Interviewer: The target is a metalloenzyme domain-containing protein from an unclassified Candidatus Bathyarchaeota, possibly one domain of a longer chain. The binder is a nanobody. Both are numbered sequentially along the chains shown.
Target: MPDMRCVAPTVSRALGVRPPSSSERGPHRELVSSLKATERLVVVVVDAFGYSTWKAVEGLTPRFNALQAVHCAFIDSVMPTITPVNFATMLTGASPVNHGITNREQPLALETVFHVLRGEGMASATAARAMSSLGILISPHADRPGIAASNTDDDVTGIALRALEGEASLLWVQLLDVDDAGHAHGPLSREGHDAASRADSNLGKILESAHRGGYSAIVLADHGQHTVEKDGRVQGTHGTDMPQDMVVPLAWANNDELGGIG
Starting binder: DVQLVESGGGLVQPGGSLRLSCAASESDFSLYAYAWYRQGPGEQRELVAVILVNGVTAYADSVKGRFTISRDNAKNMVYLLMSNLRPEDTAVYYCNRGQNGPWGQGTQVTVSS

Structure prediction before any mutation:
């Protein structure tokens, strides 16, 4: 099974640029065979929305399901299955041992897909919460970083919608409601279900705006999450090689395939 | 261990200004992002402003246009310039690299007539 190391070279191929210099794997074969070369691409990461969580809440995510029905696959996270490690791998194509990132506060020194795009005169953008891996670790490397100081995905979605009206060749988005609710209450909790529904609604807005803006789309998670119990309270965690943490859905669509998913 | 020490708080009238300072004791200061948080009476701690390593900033909607975060890498300092202060800005203010501590003592800002 392909893992997060395929994401950077996949994005590079779709945008017609070389992969980052530390990239260790080829692009995702099914994805690059069906996603046409494009000048505009949005990547949406639904943080912690692993395969197991998606199947448990599938009745609440009609927009994600509709996208999955167009083109889909599964990929593995890289270990440890935590956000900063997987974002560093996603943007560089490098394994954890080669990029050395263990937390979101560390500076990322390797070439990212954003650096490659800049070398070609192409702009990159982000939409993230300020205190997130996409916000702190990755956004300093984008030409048009969009970071929000709020702890809501609604504000991140607003930043994403404005970026999709602009000229960036690549937009990277991180939605965190699923991960937050999962940590606090468990991924399969009522709060986890509600968060999945909110994430799907925000995804729908992003995909509709992407369609209007001429963007093709890739949607994935960085890792999954599993339920734990501590002191009689149900919570969630990740960071292990359990299938619930490792296996994530990957869905994509050409711009002309996005109509009616929003 | 990183030690972050907040200062510059005090009692101020509505519409007034204060500048908060955060002194960091770490050698790699210029490689990190920093943020100001606040915690009002009976409230949860909330993010107020952030400054990234490359100087990009973001602000909570409640303070945008009134507060300015800045950094001085040569002095290992982070600042929060607060203008047009309102009673709802009353809180203990903390600086930090992360959302979950460790937290210092903070510095109290009280906005009252």
């Amino acid at each position: 099974m392909p893992d997060m190391r395929c994401v950077a070279p996949t994005v590079s191929r779709a945008l017609g640029v070389r992969p980052p210099s530390s990239s260790e794997r080829g692009p995702h074969r099914e994805l690059v065979s069906s996603l046409k070369a494009t000048e505009r691409l949005v990547v949406v990461v639904v943080d912690a929305f692993g395969y197991s969580t998606w199947k448990a809440v599938e009745g609440l995510t009609p927009r994600f399901n509709a996208l999955q029905a167009v083109h889909c696959a599964f990929i593995d996270s890289v270990m440890p299955t935590i956000t900063p490690v997987n974002f560093a791998t996603m943007l560089t194509g490098a394994s954890p041992v080669n990029h050395g990132i263990t937390n979101r506060e560390q500076p990322l020194a390797l070439e990212t897909v954003f650096h490659v795009l800049r070398g070609e005169g192409m702009a990159s953008a982000t939409a993230a919460r300020a205190m997130s891996s996409l916000g702190i670790l990755i956004s300093p490397h984008a030409d048009r970083p969009g970071i929000a100081a709020s702890n809501t995905d609604d504000d991140v979605t607003g930043i994403a919608l404005r970026a999709l009206e602009g000229e960036a060749s690549l937009l990277w988005v991180q939605l965190l409601d699923v991960d937050d609710a999962g940590h606090a209450h468990g991924p399969l909790s009522r709060e986890g279900h509600d968060a999945a529904s909110r994430a799907d609604s925000n995804l729908g807005k992003i995909l509709e705006s992407a369609h209007r803006g001429g963007y093709s789309a890739i949607v994935l998670a960085d890792h999954g999450q599993h339920t734990v119990e501590k002191d009689g309270r149900v919570q969630g965690t990740h960071g292990t090689d359990m299938p619930q943490d490792m296996v994530v859905p990957l869905a994509w669509a050409n711009n002309d395939e996005l109509g009616g998913i929003g | 261990d990183v030690q972050l020490v907040e200062s510059g708080g005090g009692l101020v009238q509505p519409g007034g200004s204060l500048r908060l300072s955060c002194a960091a004791s770490e050698s790699d200061f210029s490689l990190y992002a920093y943020a100001w948080y606040r915690q009002g009476p009976g409230e949860q701690r909330e993010l107020v402003a952030v400054i990234l390593v490359n100087g990009v900033t973001a602000y909570a909607d409640s303070v945008k246009g009134r507060f300015t975060i800045s950094r001085d890498n040569a002095k290992n300092m982070v600042y929060l310039l607060m203008s047009n202060l309102r009673p709802e800005d009353t809180a203990v203010y903390y600086c930090n690299r992360g959302q979950n501590g460790p937290w210092g003592q903070g510095t109290q800002v009280t906005v009252s007539s």
Where does the binder sit?

Designer: On a patch built from the target's loops (Arg104, Glu105, Pro107, Ala130, Met131, Ala149), helices (Gly135, Ile136, Ser139, Pro140, Asp155) and strands (Pro145, Ile147). It is mostly greasy, with charge at Arg104, Glu105 and Asp155. In the starting design, binder CDR1 and CDR2 cover the greasy part, while Arg97 in CDR3 forms a salt bridge with target Glu105. The structures and the outcomes are all computed, so treat every effect here as likely but unverified.

Interviewer: First, p.Leu52Val in CDR2. Leu52 packs against target Pro140 and Ile147. Keep, cut, or indifferent?

Designer: Cut; binding is predicted to worsen by a wide margin, and the starting design remains the running best. The model finds no dependable pose, so Val52's contacts are unknown. Valine is shorter, and probably fills the space beside Pro140 and Ile147 less well.

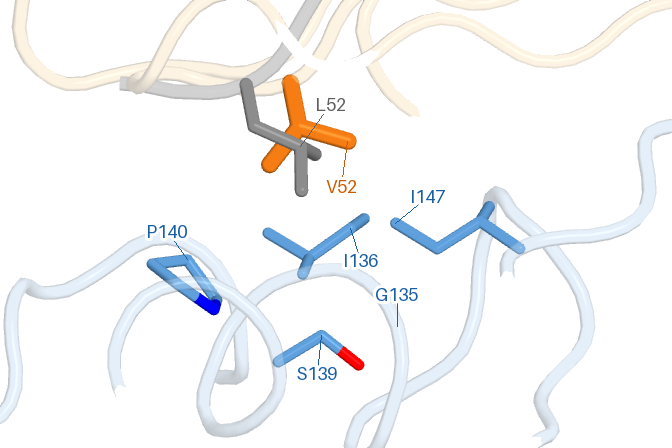
Close-up of p.Leu52Val near target Pro140 and Ile147, with the old side chain in gray, the new one in orange and the target's residues in blue. Dashes in these pictures mark polar contacts in a single prediction; a bond that most other predictions lack is treated as absent in the text.

Interviewer: Next, three substitutions together: p.Leu31Phe and p.Tyr32Trp in CDR1, and p.Gln99Gly in CDR3. Leu31 packs on target Pro107, Tyr32 on Glu105, and Gln99 only grazes Arg104 and Met131. Does the set weaken or strengthen the grip?

Designer: It weakens it, and heavily, by prediction. The running best is unchanged. No trustworthy pose emerges to show new contacts. Two larger aromatics may crowd the Glu105 and Pro107 loop, but the three changes can't be separated.

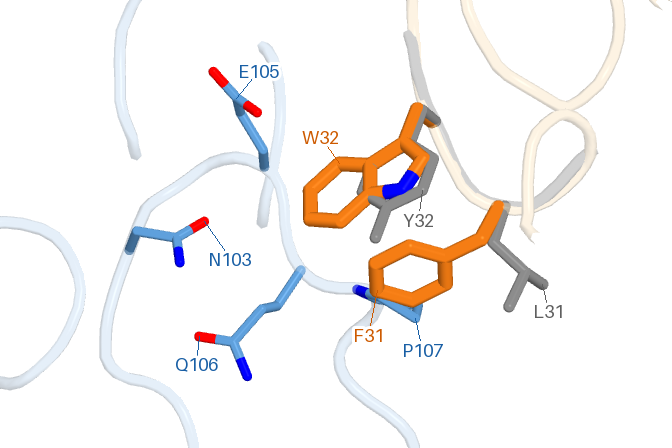
Close-up of p.Leu31Phe and p.Tyr32Trp, laid onto the earlier pose, near target Glu105 and Pro107.

Interviewer: Were the binder to carry p.Val50Leu, p.Leu52Thr and p.Asn54Glu, all in CDR2, how would it fare? Val50 packs on target Ala130 and Met131, Leu52 on Pro140 and Ile147, and Asn54 packs on Pro140 while its side chain hydrogen-bonds to that residue's backbone.

Designer: Likely far worse than the running best, which stays put. The new contacts can't be read, because the predicted pose is unreliable. Threonine puts a smaller, more polar group where Leu52 met greasy residues, a plausible cost, though the blame may be shared.

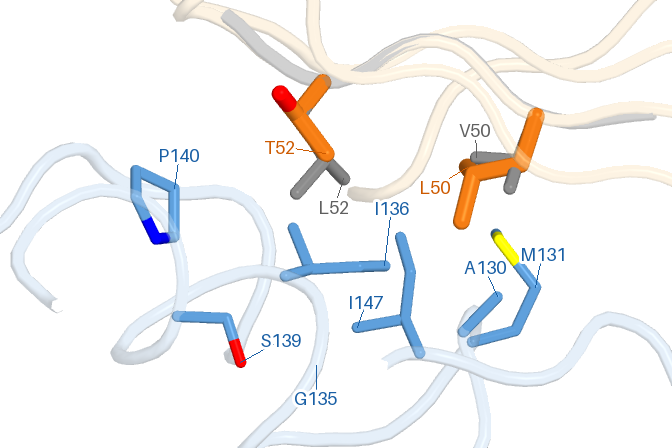
Close-up of p.Leu52Thr and p.Val50Leu, laid onto the earlier pose, near target Ala130, Met131, Pro140 and Ile147.

Interviewer: Now p.Asn54Gln and p.Val56Thr in CDR2 with p.Gly98His in CDR3. Asn54 has the Pro140 contacts just described, Val56 packs on target Pro145 and Ile147, and Gly98 lightly touches Arg104, Glu105 and Met131. Is this variant predicted to bind more strongly?

Designer: No, it appears to bind much more weakly, so nothing carries forward. Again the model commits to no clear pose. Histidine is far bulkier than glycine and may not fit so close to the target, but no single substitution can be held responsible.

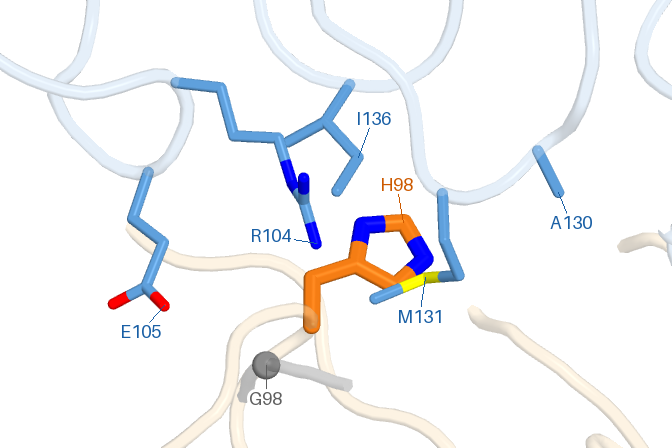
Close-up of p.Gly98His, laid onto the earlier pose, near target Arg104, Glu105 and Met131.

Interviewer: Tell me whether p.Val53Ser affects binding. Val53, in CDR2, packs on target Pro140.

Designer: It seems to: binding is predicted to improve, and Ser53 joins the running best. Ser53 touches Pro140 only lightly, so the contacts don't explain the gain. Perhaps a small polar side chain simply suits this spot better than a greasy one.

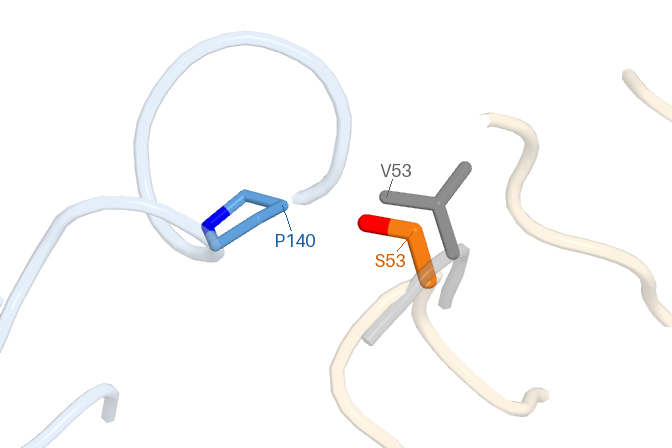
Close-up of p.Val53Ser beside target Pro140.

Interviewer: The same position again: p.Ser53Asp. Ser53 lightly touches target Pro140. Keep, cut, or indifferent?

Designer: Cut; the model expects much worse binding, and Ser53 stays. There is no firm pose from which to read Asp53's contacts. The likely problem is the negative charge, since Pro140 offers it no opposite charge.

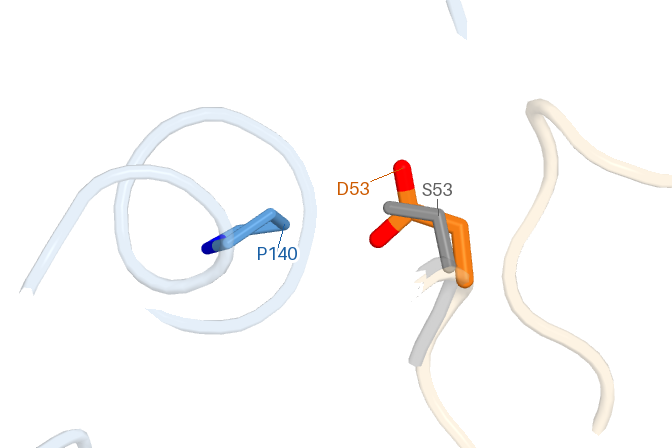
Close-up of p.Ser53Asp beside target Pro140.

Interviewer: Three aromatics in CDR2: p.Val50Tyr, p.Asn54Phe and p.Val56Tyr. Val50 packs on target Ala130 and Met131, Asn54 packs on and hydrogen-bonds to Pro140, and Val56 packs on Pro145 and Ile147. Do they weaken or strengthen the grip?

Designer: They weaken it severely, according to the predictions, and the running best holds. The placement is too uncertain to list contacts. Three large rings replacing modest side chains probably overfill the surface, though their shares can't be told apart.

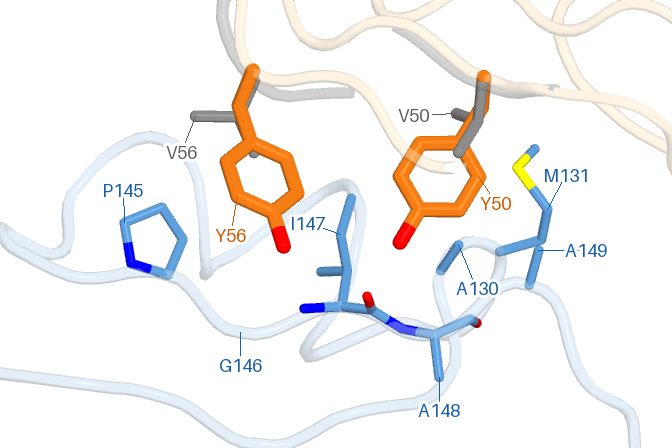
Close-up of p.Val50Tyr and p.Val56Tyr, laid onto the earlier pose, near target Ala130, Met131, Pro145 and Ile147.

Interviewer: Were the binder to carry p.Gly55Asp in CDR2 with p.Gln99Lys and p.Asn100Asp in CDR3, how would it fare? Gly55 has no steady target contact, Gln99 now hydrogen-bonds to target Arg104 and packs on Met131, and Asn100 grazes Glu105.

Designer: Likely better than the running best, so all three are carried forward. Lys99 keeps only light contact with Arg104 and Met131, Asp100 lightly touches Arg104, and Asp55 touches nothing steadily. Asp100's charge may suit Arg104, but the contacts don't clearly account for the gain, and credit is shared.

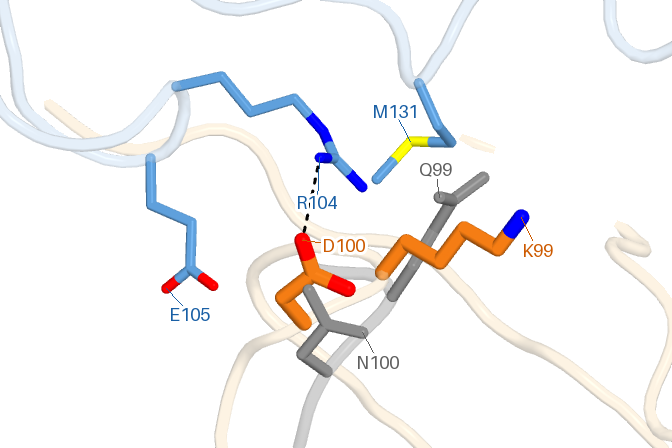
Close-up of p.Gln99Lys and p.Asn100Asp near target Arg104, Glu105 and Met131.

Interviewer: Is the p.Asp55Gly variant predicted to bind more strongly? It restores the original glycine alone, and Asp55 has no steady target contact.

Designer: No, it appears to bind more weakly, so Asp55 stays. Gly55 touches nothing either, but in CDR3 Lys99 now packs on target Arg104, a like charge, and Asp100 nears Glu105, another like charge. Those repulsions may contribute. This isolates Asp55 as helpful alongside Lys99 and Asp100.

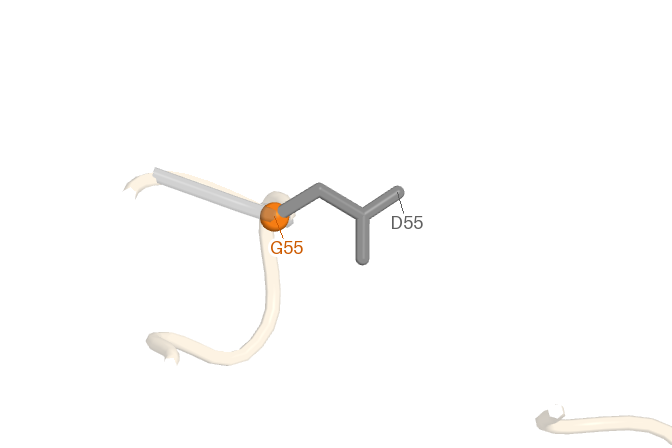
Close-up of p.Asp55Gly, where no target residue is close enough to be drawn.

Interviewer: Tell me whether p.Gly101Leu, in CDR3, affects binding. Gly101 has no steady target contact.

Designer: It seems to: binding is predicted to weaken, and Gly101 is retained. Leu101 makes no steady contact itself, yet Tyr32 loses its packing on target Pro107 and Asp100 comes near the like-charged Glu105. The bulkier side chain may be disturbing its neighbors.

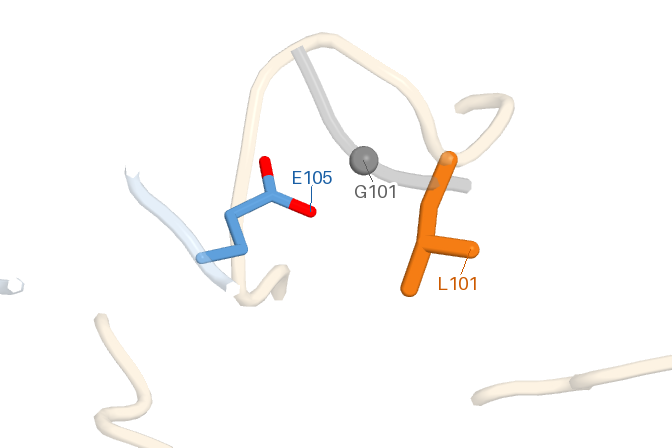
Close-up of p.Gly101Leu near target Glu105.

Interviewer: Next, p.Ala33Gln in CDR1, p.Asn54Gln in CDR2 and p.Asp100Asn in CDR3. Ala33 packs on target Ile136, Asn54 on Pro140, and Asp100 grazes Arg104. Keep, cut, or indifferent?

Designer: Cut; a large loss of binding is predicted, and the running best is untouched. No pose is solid enough to show what replaces those contacts. A long polar glutamine is a poor match for greasy Ile136, which may matter, but the group hides each part's effect.

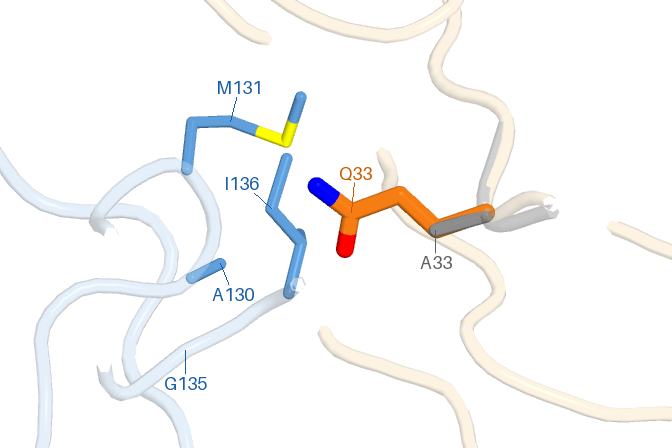
Close-up of p.Ala33Gln, laid onto the earlier pose, near target Ala130, Met131 and Ile136.

Interviewer: Then p.Tyr32Leu, p.Val56Leu and p.Arg97Ile, one in each CDR. Tyr32 packs on target Glu105 and Pro107, Val56 on Pro145 and Ile147, and Arg97 holds the salt bridge with Glu105. Weaker grip or stronger?

Designer: Much weaker, by prediction, so none is adopted. Leu32 keeps Glu105 but loses Pro107, Leu56 keeps both its contacts, and Ile97 merely brushes Glu105 and Met131. Losing the salt bridge is the likeliest cause, though the trio doesn't prove it.

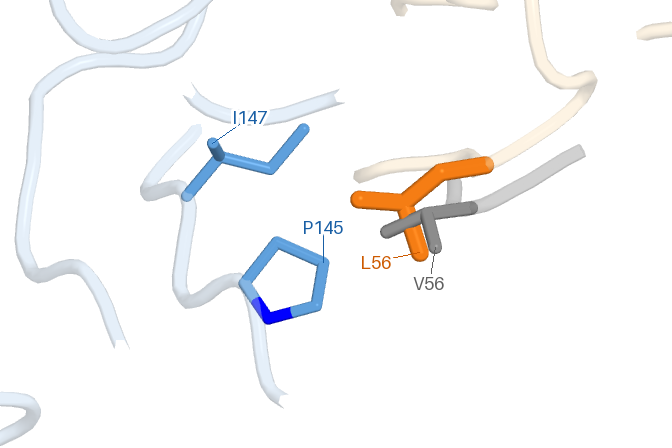
Close-up of p.Val56Leu near target Pro145 and Ile147.

Interviewer: Were the binder to carry p.Asn54Tyr alone, how would it fare? Asn54, in CDR2, packs on target Pro140.

Designer: Likely far worse than the running best, which keeps Asn54. Tyr54's contacts can't be stated, as its modelled pose is not dependable. Size is the probable issue: tyrosine is much larger than asparagine.

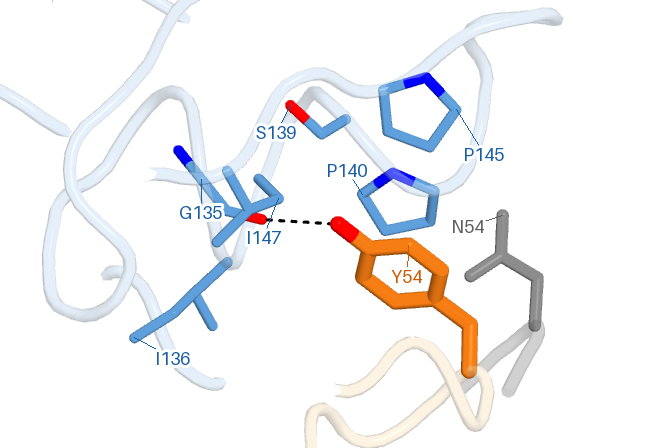
Close-up of p.Asn54Tyr near target Ile136, Pro140 and Ile147.

Interviewer: Is the p.Val56Ile variant predicted to bind more strongly? Val56, in CDR2, packs on target Pro145 and Ile147.

Designer: No, it appears to bind more weakly, and Val56 stays. Ile56 packs on the same two residues, so the contacts don't explain the loss. Isoleucine's extra bulk may fit slightly less well.

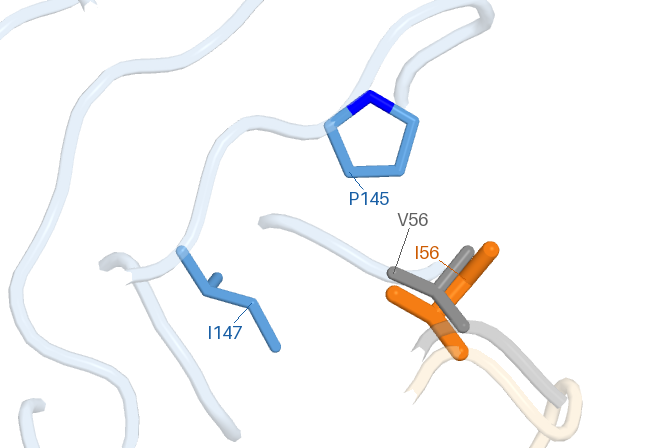
Close-up of p.Val56Ile near target Pro145 and Ile147.

Interviewer: Tell me whether p.Tyr32Phe and p.Ala35Val in CDR1, with p.Gly98Ala in CDR3, affect binding. Tyr32 packs on target Glu105 and Pro107, Ala35 on Met131, and Gly98 grazes Glu105 and Met131.

Designer: They seem to: binding is predicted to weaken, and the running best stands. Phe32 only skims Glu105 and Pro107, Val35 still packs on Met131, and Ala98 gains packing on Met131 and Ile136, but Val50 loses Met131. The added bulk may shift the fit, though no one substitution is singled out.

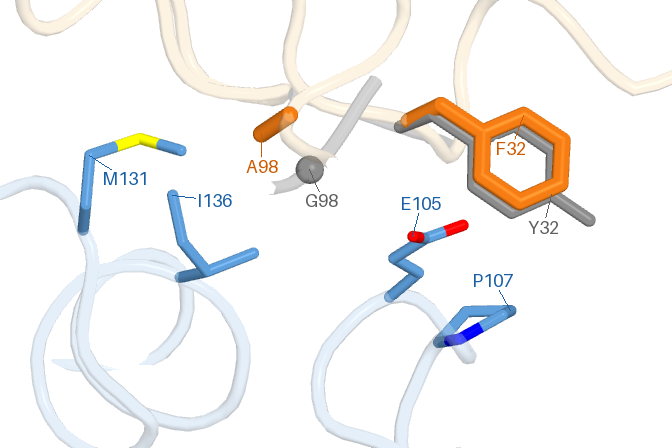
Close-up of p.Gly98Ala and p.Tyr32Phe near target Glu105, Pro107, Met131 and Ile136.

Interviewer: Which design ends up on top?

Designer: The one carrying p.Val53Ser, p.Gly55Asp, p.Gln99Lys and p.Asn100Asp. It is predicted to bind far better than the starting design, with moderate confidence in its interface.
Final binder: DVQLVESGGGLVQPGGSLRLSCAASESDFSLYAYAWYRQGPGEQRELVAVILSNDVTAYADSVKGRFTISRDNAKNMVYLLMSNLRPEDTAVYYCNRGKDGPWGQGTQVTVSS

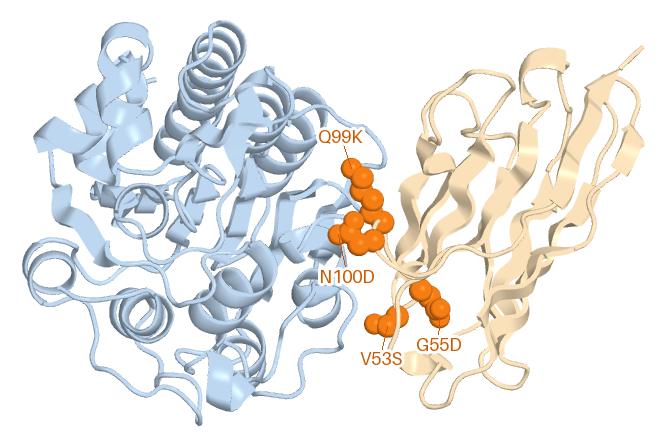
The whole final complex, with the target in pale blue, the binder in pale orange and the side chains that differ from the start as orange spheres.

Interviewer: So what does this target want from a binder?

Designer: The predictions favor a snug, greasy CDR2. Leu52 should stay leucine: valine alone fails, and threonine fails in a group. Val56 suits Pro145 and Ile147, and even isoleucine costs something. Val50 covers Ala130 and Met131, and its replacements lost only in groups, so that lesson is softer. Position 54 favors compact asparagine beside Pro140; tyrosine alone is clearly worse, and the other larger replacements lost in company.

At the edge, position 53 favors small, neutral serine over valine or aspartate. Asp55 helps without touching the target. In CDR1, keep Tyr32 against Glu105 and Pro107, and small alanines at 33 and 35 near Ile136 and Met131, though these rest on grouped substitutions.

In CDR3, keep Arg97 for Glu105, probably the key charge pairing, and keep Gly101. Gly98 also looks best left small. Lys99 and Asp100 arrived together with Asp55, so their separate worth is open. Avoid oversized side chains in the greasy patch, and avoid bringing like charges close to Arg104 or Glu105. Binder Asp61 also sits near like-charged target Asp155, and no substitution here tests it.